Mutating a nanobody against an ANR family transcriptional regulator

The nanobody covers a mostly helical surface of an ANR family transcriptional regulator from Enterobacterales, where hydrophobic side chains lie among polar and charged ones. Every structure and binding effect described here is computed, and none is measured.

Target sequence: MAFINNDSPLYFRAARDAIRLEQAGKYFEAATAWLQAHRLARTRNNQIWSERRSDFCMKQLKREMYKGTSNEQST

Starting nanobody: QWQLVESGGGLVQAGGSLRLSCTASGFAVSRNFMGWYRQTAGNEREWVAFISVGGKTYYADSVKGRFTISRDNAKNTVYLQMNSLKPEDTAVYYCATALTIRGTTETYWGQGTPVTVSS

Here is the predicted structure of the unmutated complex.
Amino acid sequence: MAFINNDSPLYFRAARDAIRLEQAGKYFEAATAWLQAHRLARTRNNQIWSERRSDFCMKQLKREMYKGTSNEQST
Amino acid sequence: QWQLVESGGGLVQAGGSLRLSCTASGFAVSRNFMGWYRQTAGNEREWVAFISVGGKTYYADSVKGRFTISRDNAKNTVYLQMNSLKPEDTAVYYCATALTIRGTTETYWGQGTPVTVSS
Repeated sequence: MAFINNDSPLYFRAARDAIRLEQAGKYFEAATAWLQAHRLARTRNNQIWSERRSDFCMKQLKREMYKGTSNEQST
Repeated sequence: QWQLVESGGGLVQAGGSLRLSCTASGFAVSRNFMGWYRQTAGNEREWVAFISVGGKTYYADSVKGRFTISRDNAKNTVYLQMNSLKPEDTAVYYCATALTIRGTTETYWGQGTPVTVSS
């Protein structure tokens, strides 16, 4: 007896790509990879998690670009 | 095959306005994060603006309040409205998206459209 609705190998491949990109600090690519995982997710938990990770990556992208653009305030 | 085609760049006097366009083919702008970057001579490419799939927008502090990113899903086009232009905005402007192909996600760029803001 199994109550588990497992997601497909395609979901887990997309999620692994997103994790790798996120850990590398490539947040634009990571947000996109999490969005791809979200589109492939069948379980509600993975749908929610991947959506939240994509949003987190977009927020981190904003923070990292602020740091990396040499803020004009420092003139 | 996918393409990003930027247009709308040119020469403009300080204080002026330009509207850049980025038309995509081979994928839908409504289903992908879209962004604008710019690059000045001797510097790294810098982020300018992003628009999310849900329509949420993000801006670099240097352009906030002056630039607006938007999209027209029917035309499969993303815009950058640039107002109150300064000479410091002089750069080559690039449209960008990330696409996932066979489980690998990479950023793809257009060829760029040059913008020159004269004093």

Residues are numbered sequentially along each chain, not by an antibody scheme. In the starting model, the binder's CDR1 and CDR2 loops cover target Phe28, Leu35 and Met58, its CDR3 lies across target Glu29 and Thr32, and its framework reaches target Lys62 and Met65. Each step mutates the baseline, meaning the best design so far.

1. Binder Ala98, a CDR3 residue resting against target Phe28, Glu29 and Thr32, is mutated to Met. Predicted affinity falls, and the mutation is dropped. The variant cannot be placed reliably; the longer side chain may be hard to fit among its present neighbors.

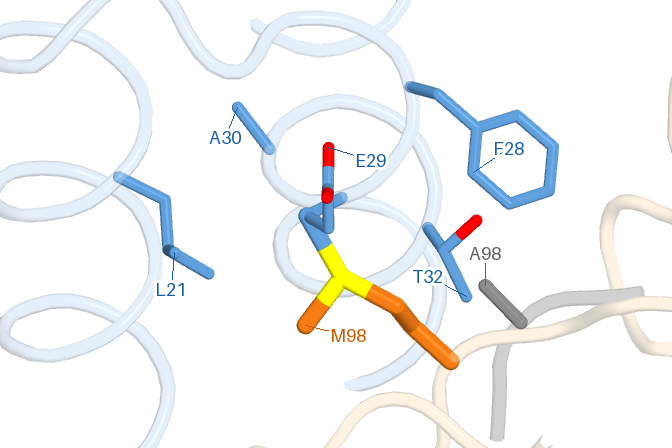
Ala98 to Met, with the old side chain gray, the new one orange, and target residues including Phe28, Glu29 and Thr32 blue. Each close-up shows one of several predicted models, with close polar atoms joined by dashes; some don't hold up in repeat predictions, and the text doesn't count them.

2. The binder takes Phe33 to His in CDR1, with Ala98 to Met and Ile101 to Arg in CDR3. Phe33 touches target Phe28, Ala31, Thr32, Leu35 and Met58, Ala98 shares part of that patch, and Ile101 has no lasting contact. The variant scores below the baseline and is discarded. Its pose is uncertain, though Met98, unfavorable alone in step 1, may contribute.

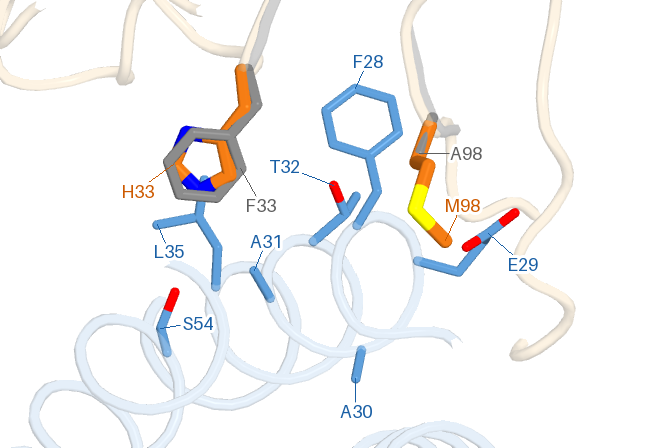
Phe33 to His and Ala98 to Met, overlaid on the baseline pose near target Phe28, Thr32 and Leu35.

3. CDR3 receives Ala96 to Val, Gly103 to Trp and Thr105 to His. Ala96 grazes target Phe28, and Gly103 grazes target Arg13 and Asp17. Thr105 hydrogen bonds to target Asp17 and lies against Leu21, Glu29 and Thr32. Predicted binding is weaker, so the baseline stands. All three residues grow, which could crowd the loop, but no dependable model confirms this.

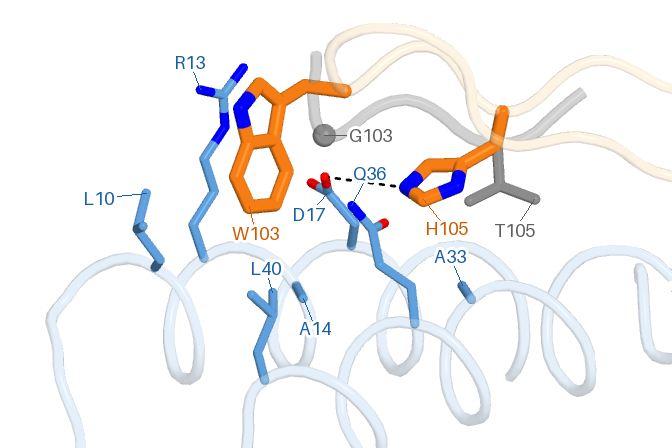
Thr105 to His and Gly103 to Trp, with target Arg13, Asp17 and Gln36.

4. This step combines binder Arg31 to Leu, Phe33 to Thr and Thr107 to His. Arg31, in CDR1, makes a backbone hydrogen bond with target Arg39 despite their like charges. Phe33 covers the hydrophobic patch, while Thr107, in CDR3, touches target Phe28 and hydrogen bonds to Glu29. Predicted affinity falls sharply, and none is kept. No clear pose emerges; lost ring packing and a lost hydrogen bond are both plausible causes.

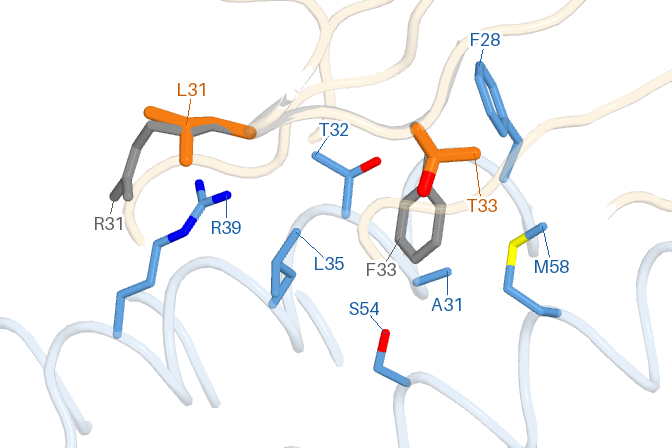
Phe33 to Thr and Arg31 to Leu, overlaid on the baseline pose near target Leu35, Arg39 and Met58.

5. Ala96 to Ile, Thr97 to Val and Thr105 to Val make CDR3 more hydrophobic. Ala96 and Thr97 only brush target Phe28, whereas Thr105 bonds to target Asp17. The set is computed to be unfavorable and is dropped. Valine cannot replace a hydroxyl's hydrogen bond, but with the pose unresolved, an altered loop base is just as plausible a cause.

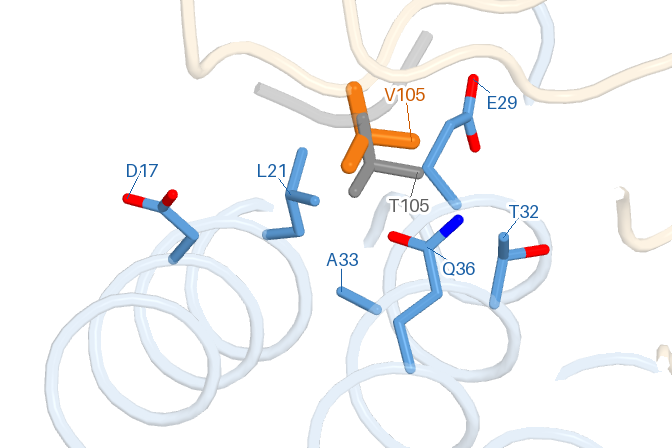
Thr105 to Val, with target Asp17, Leu21, Glu29 and Thr32.

6. Met34 to Ser in CDR1 accompanies Thr104 to Val and Thr105 to Ile in CDR3. Met34 has no consistent target contact, Thr104 skims target Asp17, and Thr105 hydrogen bonds to it. The variant is inferior by the score, leaving the baseline unchanged. There is no trustworthy pose to explain why, although position 34 usually faces a nanobody's core, where serine could loosen the fold.

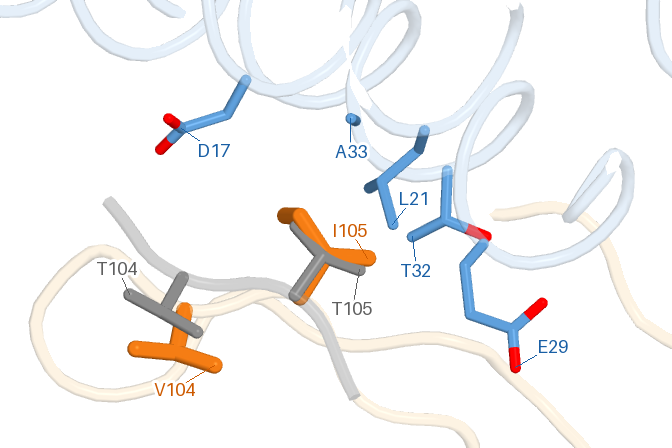
Thr105 to Ile and Thr104 to Val, with target Asp17, Leu21 and Thr32.

7. The binder mutations are Arg31 to Gly, Thr100 to Glu and Thr104 to Ile. Arg31 meets target Arg39, while in CDR3 Thr100 leans on target Gln36 and Thr104 lightly touches target Asp17. Predicted affinity falls, and the set is discarded. The modelled placement is too uncertain to suggest a cause.

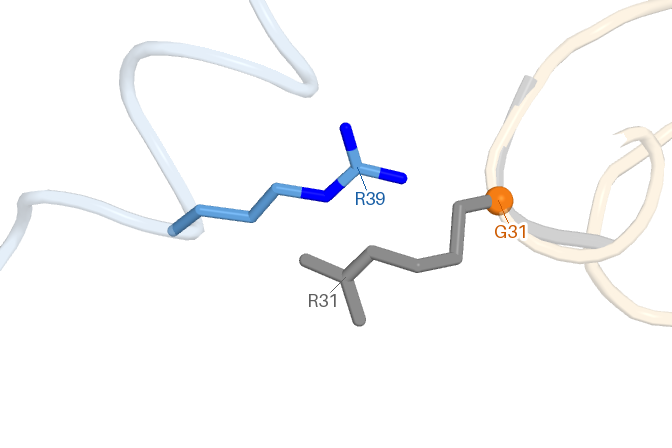
Arg31 to Gly, overlaid on the baseline pose beside target Arg39.

8. Binder Thr97, at the base of CDR3 and in marginal contact with target Phe28, is mutated to Arg. This scores below the baseline, so Thr97 stays. No reliable pose results. Since the threonine offers little direct contact, a long, charged replacement may act by disturbing the loop's shape.

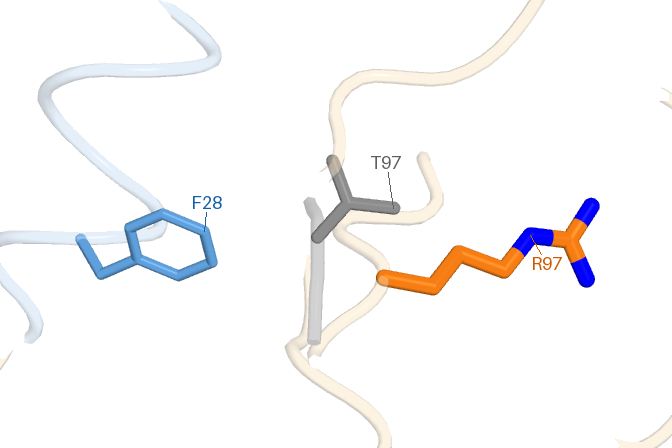
Thr97 to Arg, with target Phe28.

9. Binder Arg31 to Val joins Thr105 to His and Glu106 to Asn. The original residues respectively meet target Arg39, bond to target Asp17 and graze target Glu29. Predicted binding is weaker, and nothing carries forward. His105 also appears in step 3, which suggests a poor fit, but neither step isolates it or yields a firm pose.

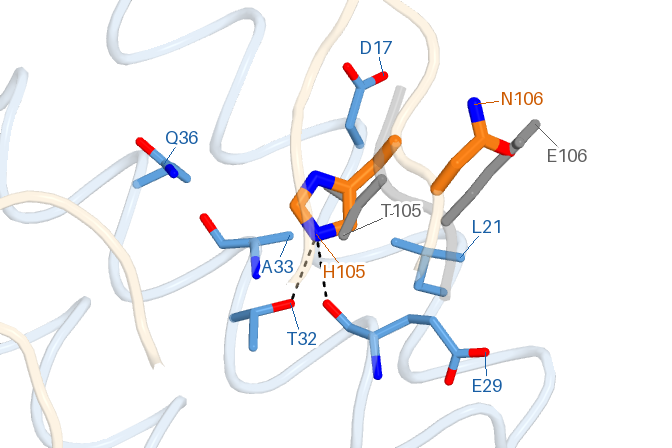
Thr105 to His and Glu106 to Asn, with target Asp17, Leu21 and Glu29.

10. The binder takes Phe33 to His, Ala98 to Ser and Glu106 to Gly. Phe33 and Ala98 sit on the patch around target Phe28 and Thr32, and Glu106 skims target Glu29. Predicted affinity is about unchanged, and the baseline stays. The pose shifts, with His33 touching target Thr32 and Leu35, and Ser98 only Thr32. Binder Tyr37 gains contact with target Phe28, and binder Thr107 a backbone hydrogen bond to target Glu29. These gains may offset lost packing against target Arg39 and Met65 and a lost backbone bond to Asp17.

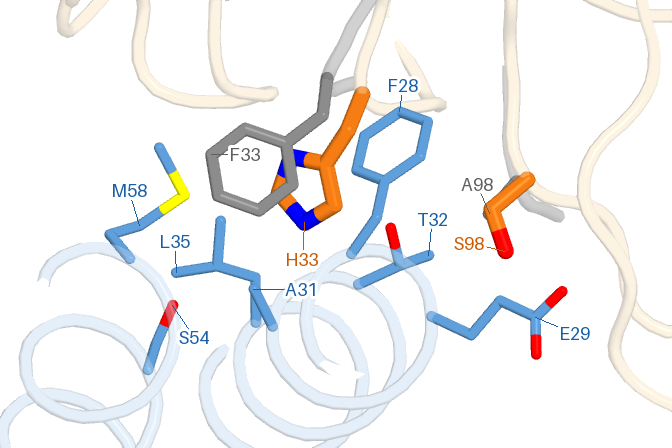
Phe33 to His and Ala98 to Ser, with target Phe28, Thr32 and Leu35.

11. Phe33 to His in CDR1 comes with Gly54 to Ser and Tyr58 to Asp in CDR2. Phe33 covers the hydrophobic patch, Gly54 has no stable contact, and Tyr58 rests on target Met58. Predicted affinity rises, making this the baseline. His33 retains contact with target Ala31, Leu35 and Met58 and hydrogen bonds to the target's Ser54, while the binder's new Ser54 finds no steady partner. Salt bridges join binder Asp58 to target Lys62 and binder Lys56 to target Asp55, and binder Trp47 reaches target Leu61. Better polar pairing probably helps, though no single mutation can take the credit.

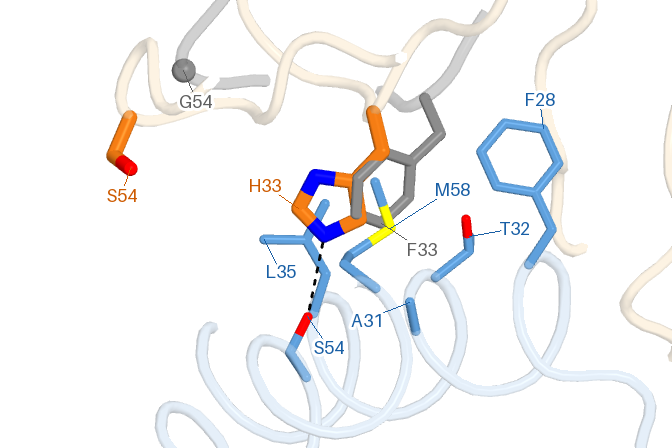
Phe33 to His and Gly54 to Ser, with target Ala31, Leu35, Ser54 and Met58.

12. Binder Ala98, now touching target Glu29 and Thr32, is mutated to Ser. The variant scores above the baseline and replaces it. Ser98 lies against target Phe28 and Thr32, and framework Tyr37 also reaches Phe28. No new hydrogen bond appears, so the gain may come from closer seating around that aromatic ring.

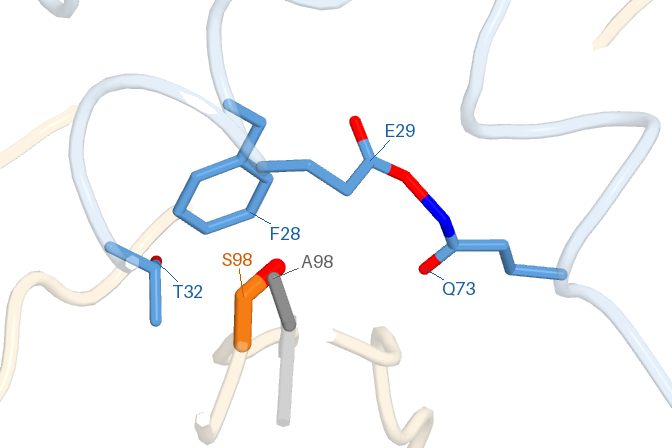
Ala98 to Ser, with target Phe28, Glu29 and Thr32.

13. CDR3 receives Ser98 to Met, Leu99 to Arg and Thr105 to Val. Ser98 touches target Phe28 and Thr32, and Leu99 grazes Thr32. Thr105 contacts target Leu21, Glu29 and Thr32 but no longer bonds to Asp17. Predicted binding is stronger, and all three are kept. Met98 spans target Phe28, Glu29 and Thr32, Val105 meets the latter two, and Arg99 remains peripheral. Binder His33 gains contact with target Phe28, and the framework adds contacts to target Met65 and Tyr66, although binder Thr107 loses its bond to Glu29. The contrast with steps 1 and 5 suggests that context matters: changed neighbors may accommodate methionine, and a hydroxyl no longer bonded to the target may be cheap to lose.

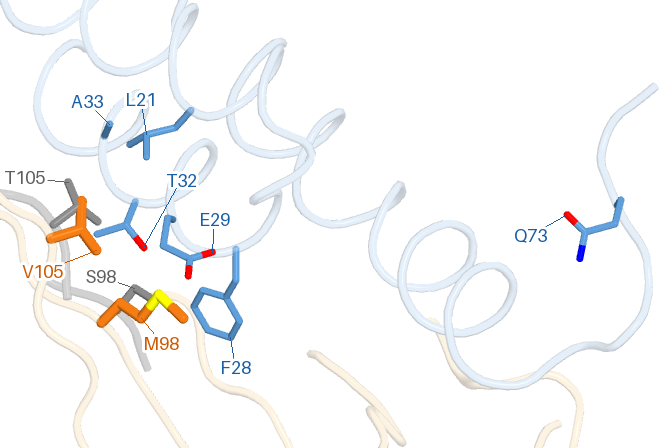
Ser98 to Met and Thr105 to Val, with target Leu21, Phe28, Glu29 and Thr32.

14. Binder Thr100, which leans on target Gln36, is mutated to Val. The change is computed to be favorable and enters the baseline. Val100 keeps that contact and adds target Thr32. Swapping a hydroxyl for a methyl preserves the branched shape and probably improves packing against the nonpolar parts of these helix residues.

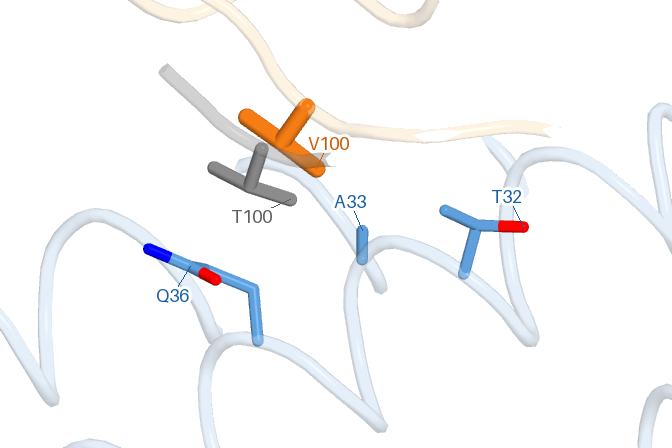
Thr100 to Val, with target Thr32, Ala33 and Gln36.

15. This step combines binder His33 to Leu, Asp58 to Trp and Met98 to Arg. His33 covers the hydrophobic patch and bonds to target Ser54, Asp58 pairs with target Lys62, and Met98 spans target Phe28, Glu29 and Thr32. The variant scores far below the baseline and is discarded. Its pose is unresolved, but giving up a hydrogen bond and a salt bridge while placing charge near Phe28 is a likely explanation.

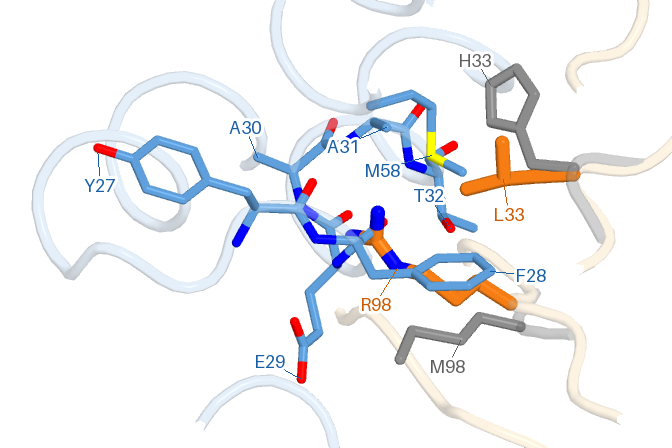
His33 to Leu and Met98 to Arg, overlaid on the baseline pose near target Phe28, Thr32 and Met58.

16. The binder takes Arg31 to Asp, His33 to Val and Tyr108 to Leu. Arg31 has its backbone bond with target Arg39, His33 sits by target Leu35 and Ser54, and Tyr108 in CDR3 brushes target Gln73. Predicted affinity falls steeply, so the baseline holds. No convincing pose is found. Losing the well-connected histidine is the leading suspect, though Leu108 could also alter the loop.

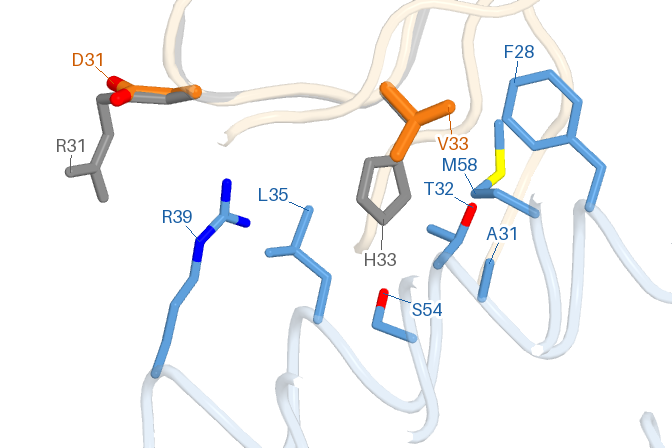
His33 to Val and Arg31 to Asp, overlaid on the baseline pose near target Leu35, Arg39 and Ser54.

17. Binder Arg31 to Asp is tried alone, reversing a positive charge close to target Arg39. The variant scores about level with the baseline, and Arg31 stays. Asp31 preserves the backbone hydrogen bond, which may matter more here than charge. This also points to the other mutations as the likelier source of the loss in step 16.

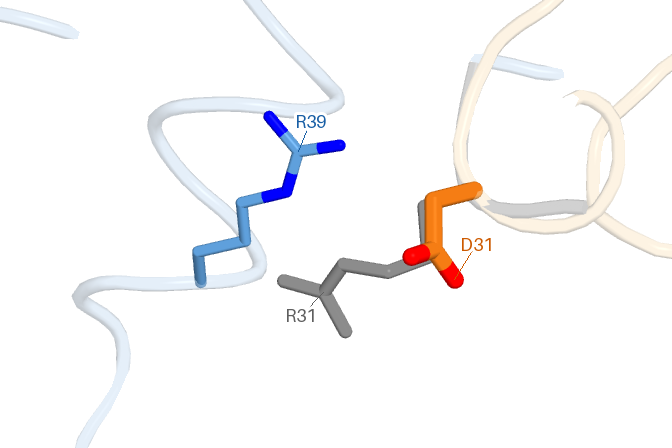
Arg31 to Asp, with target Arg39.

The best design is the baseline from step 14, with a confidently modelled interface and far stronger predicted binding than the start. It carries Phe33 to His, Gly54 to Ser, Tyr58 to Asp, Ala98 to Met, Leu99 to Arg, Thr100 to Val and Thr105 to Val.

Final nanobody: QWQLVESGGGLVQAGGSLRLSCTASGFAVSRNHMGWYRQTAGNEREWVAFISVSGKTDYADSVKGRFTISRDNAKNTVYLQMNSLKPEDTAVYYCATMRVIRGTVETYWGQGTPVTVSS

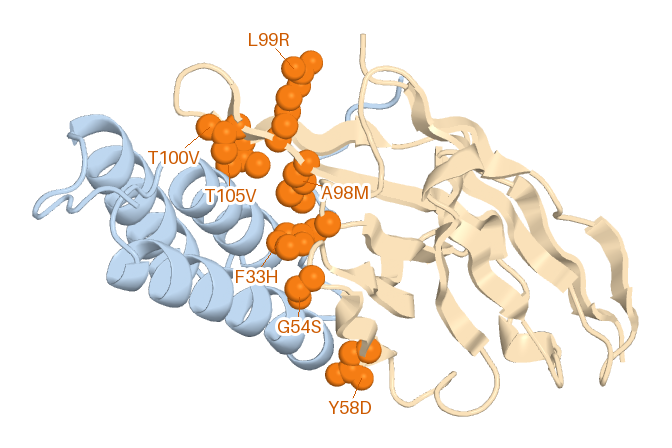
The whole final complex, with the target pale blue, the binder pale orange and side chains that differ from the start as orange spheres.

Against this target, the predictions favor a binder that covers the hydrophobic patch and pairs with the polar groups around it. At binder position 33, they favor a ring, with histidine both covering target Phe28, Ala31, Leu35 and Met58 and bonding to target Ser54. Binder Tyr37, Trp47, Phe50 and Val53 extend that packing. In CDR2, the favored design sets an acid at 58 against target Lys62, and offers Lys56 and the hydroxyls of Ser52 and Ser54 to target Asp55. In CDR3, it lays nonpolar Met98, Val100 and Val105 around target Thr32. Of these three, only Val100 is shown to help as a single mutation; the other two appear to depend on their surroundings.

The predictions argue against arginine at binder position 97. They also disfavor replacing the ring at 33 with Thr, Leu or Val, a feature of every steep loss, though always alongside other mutations. Reversing the charge opposite target Arg39 brings no clear predicted gain.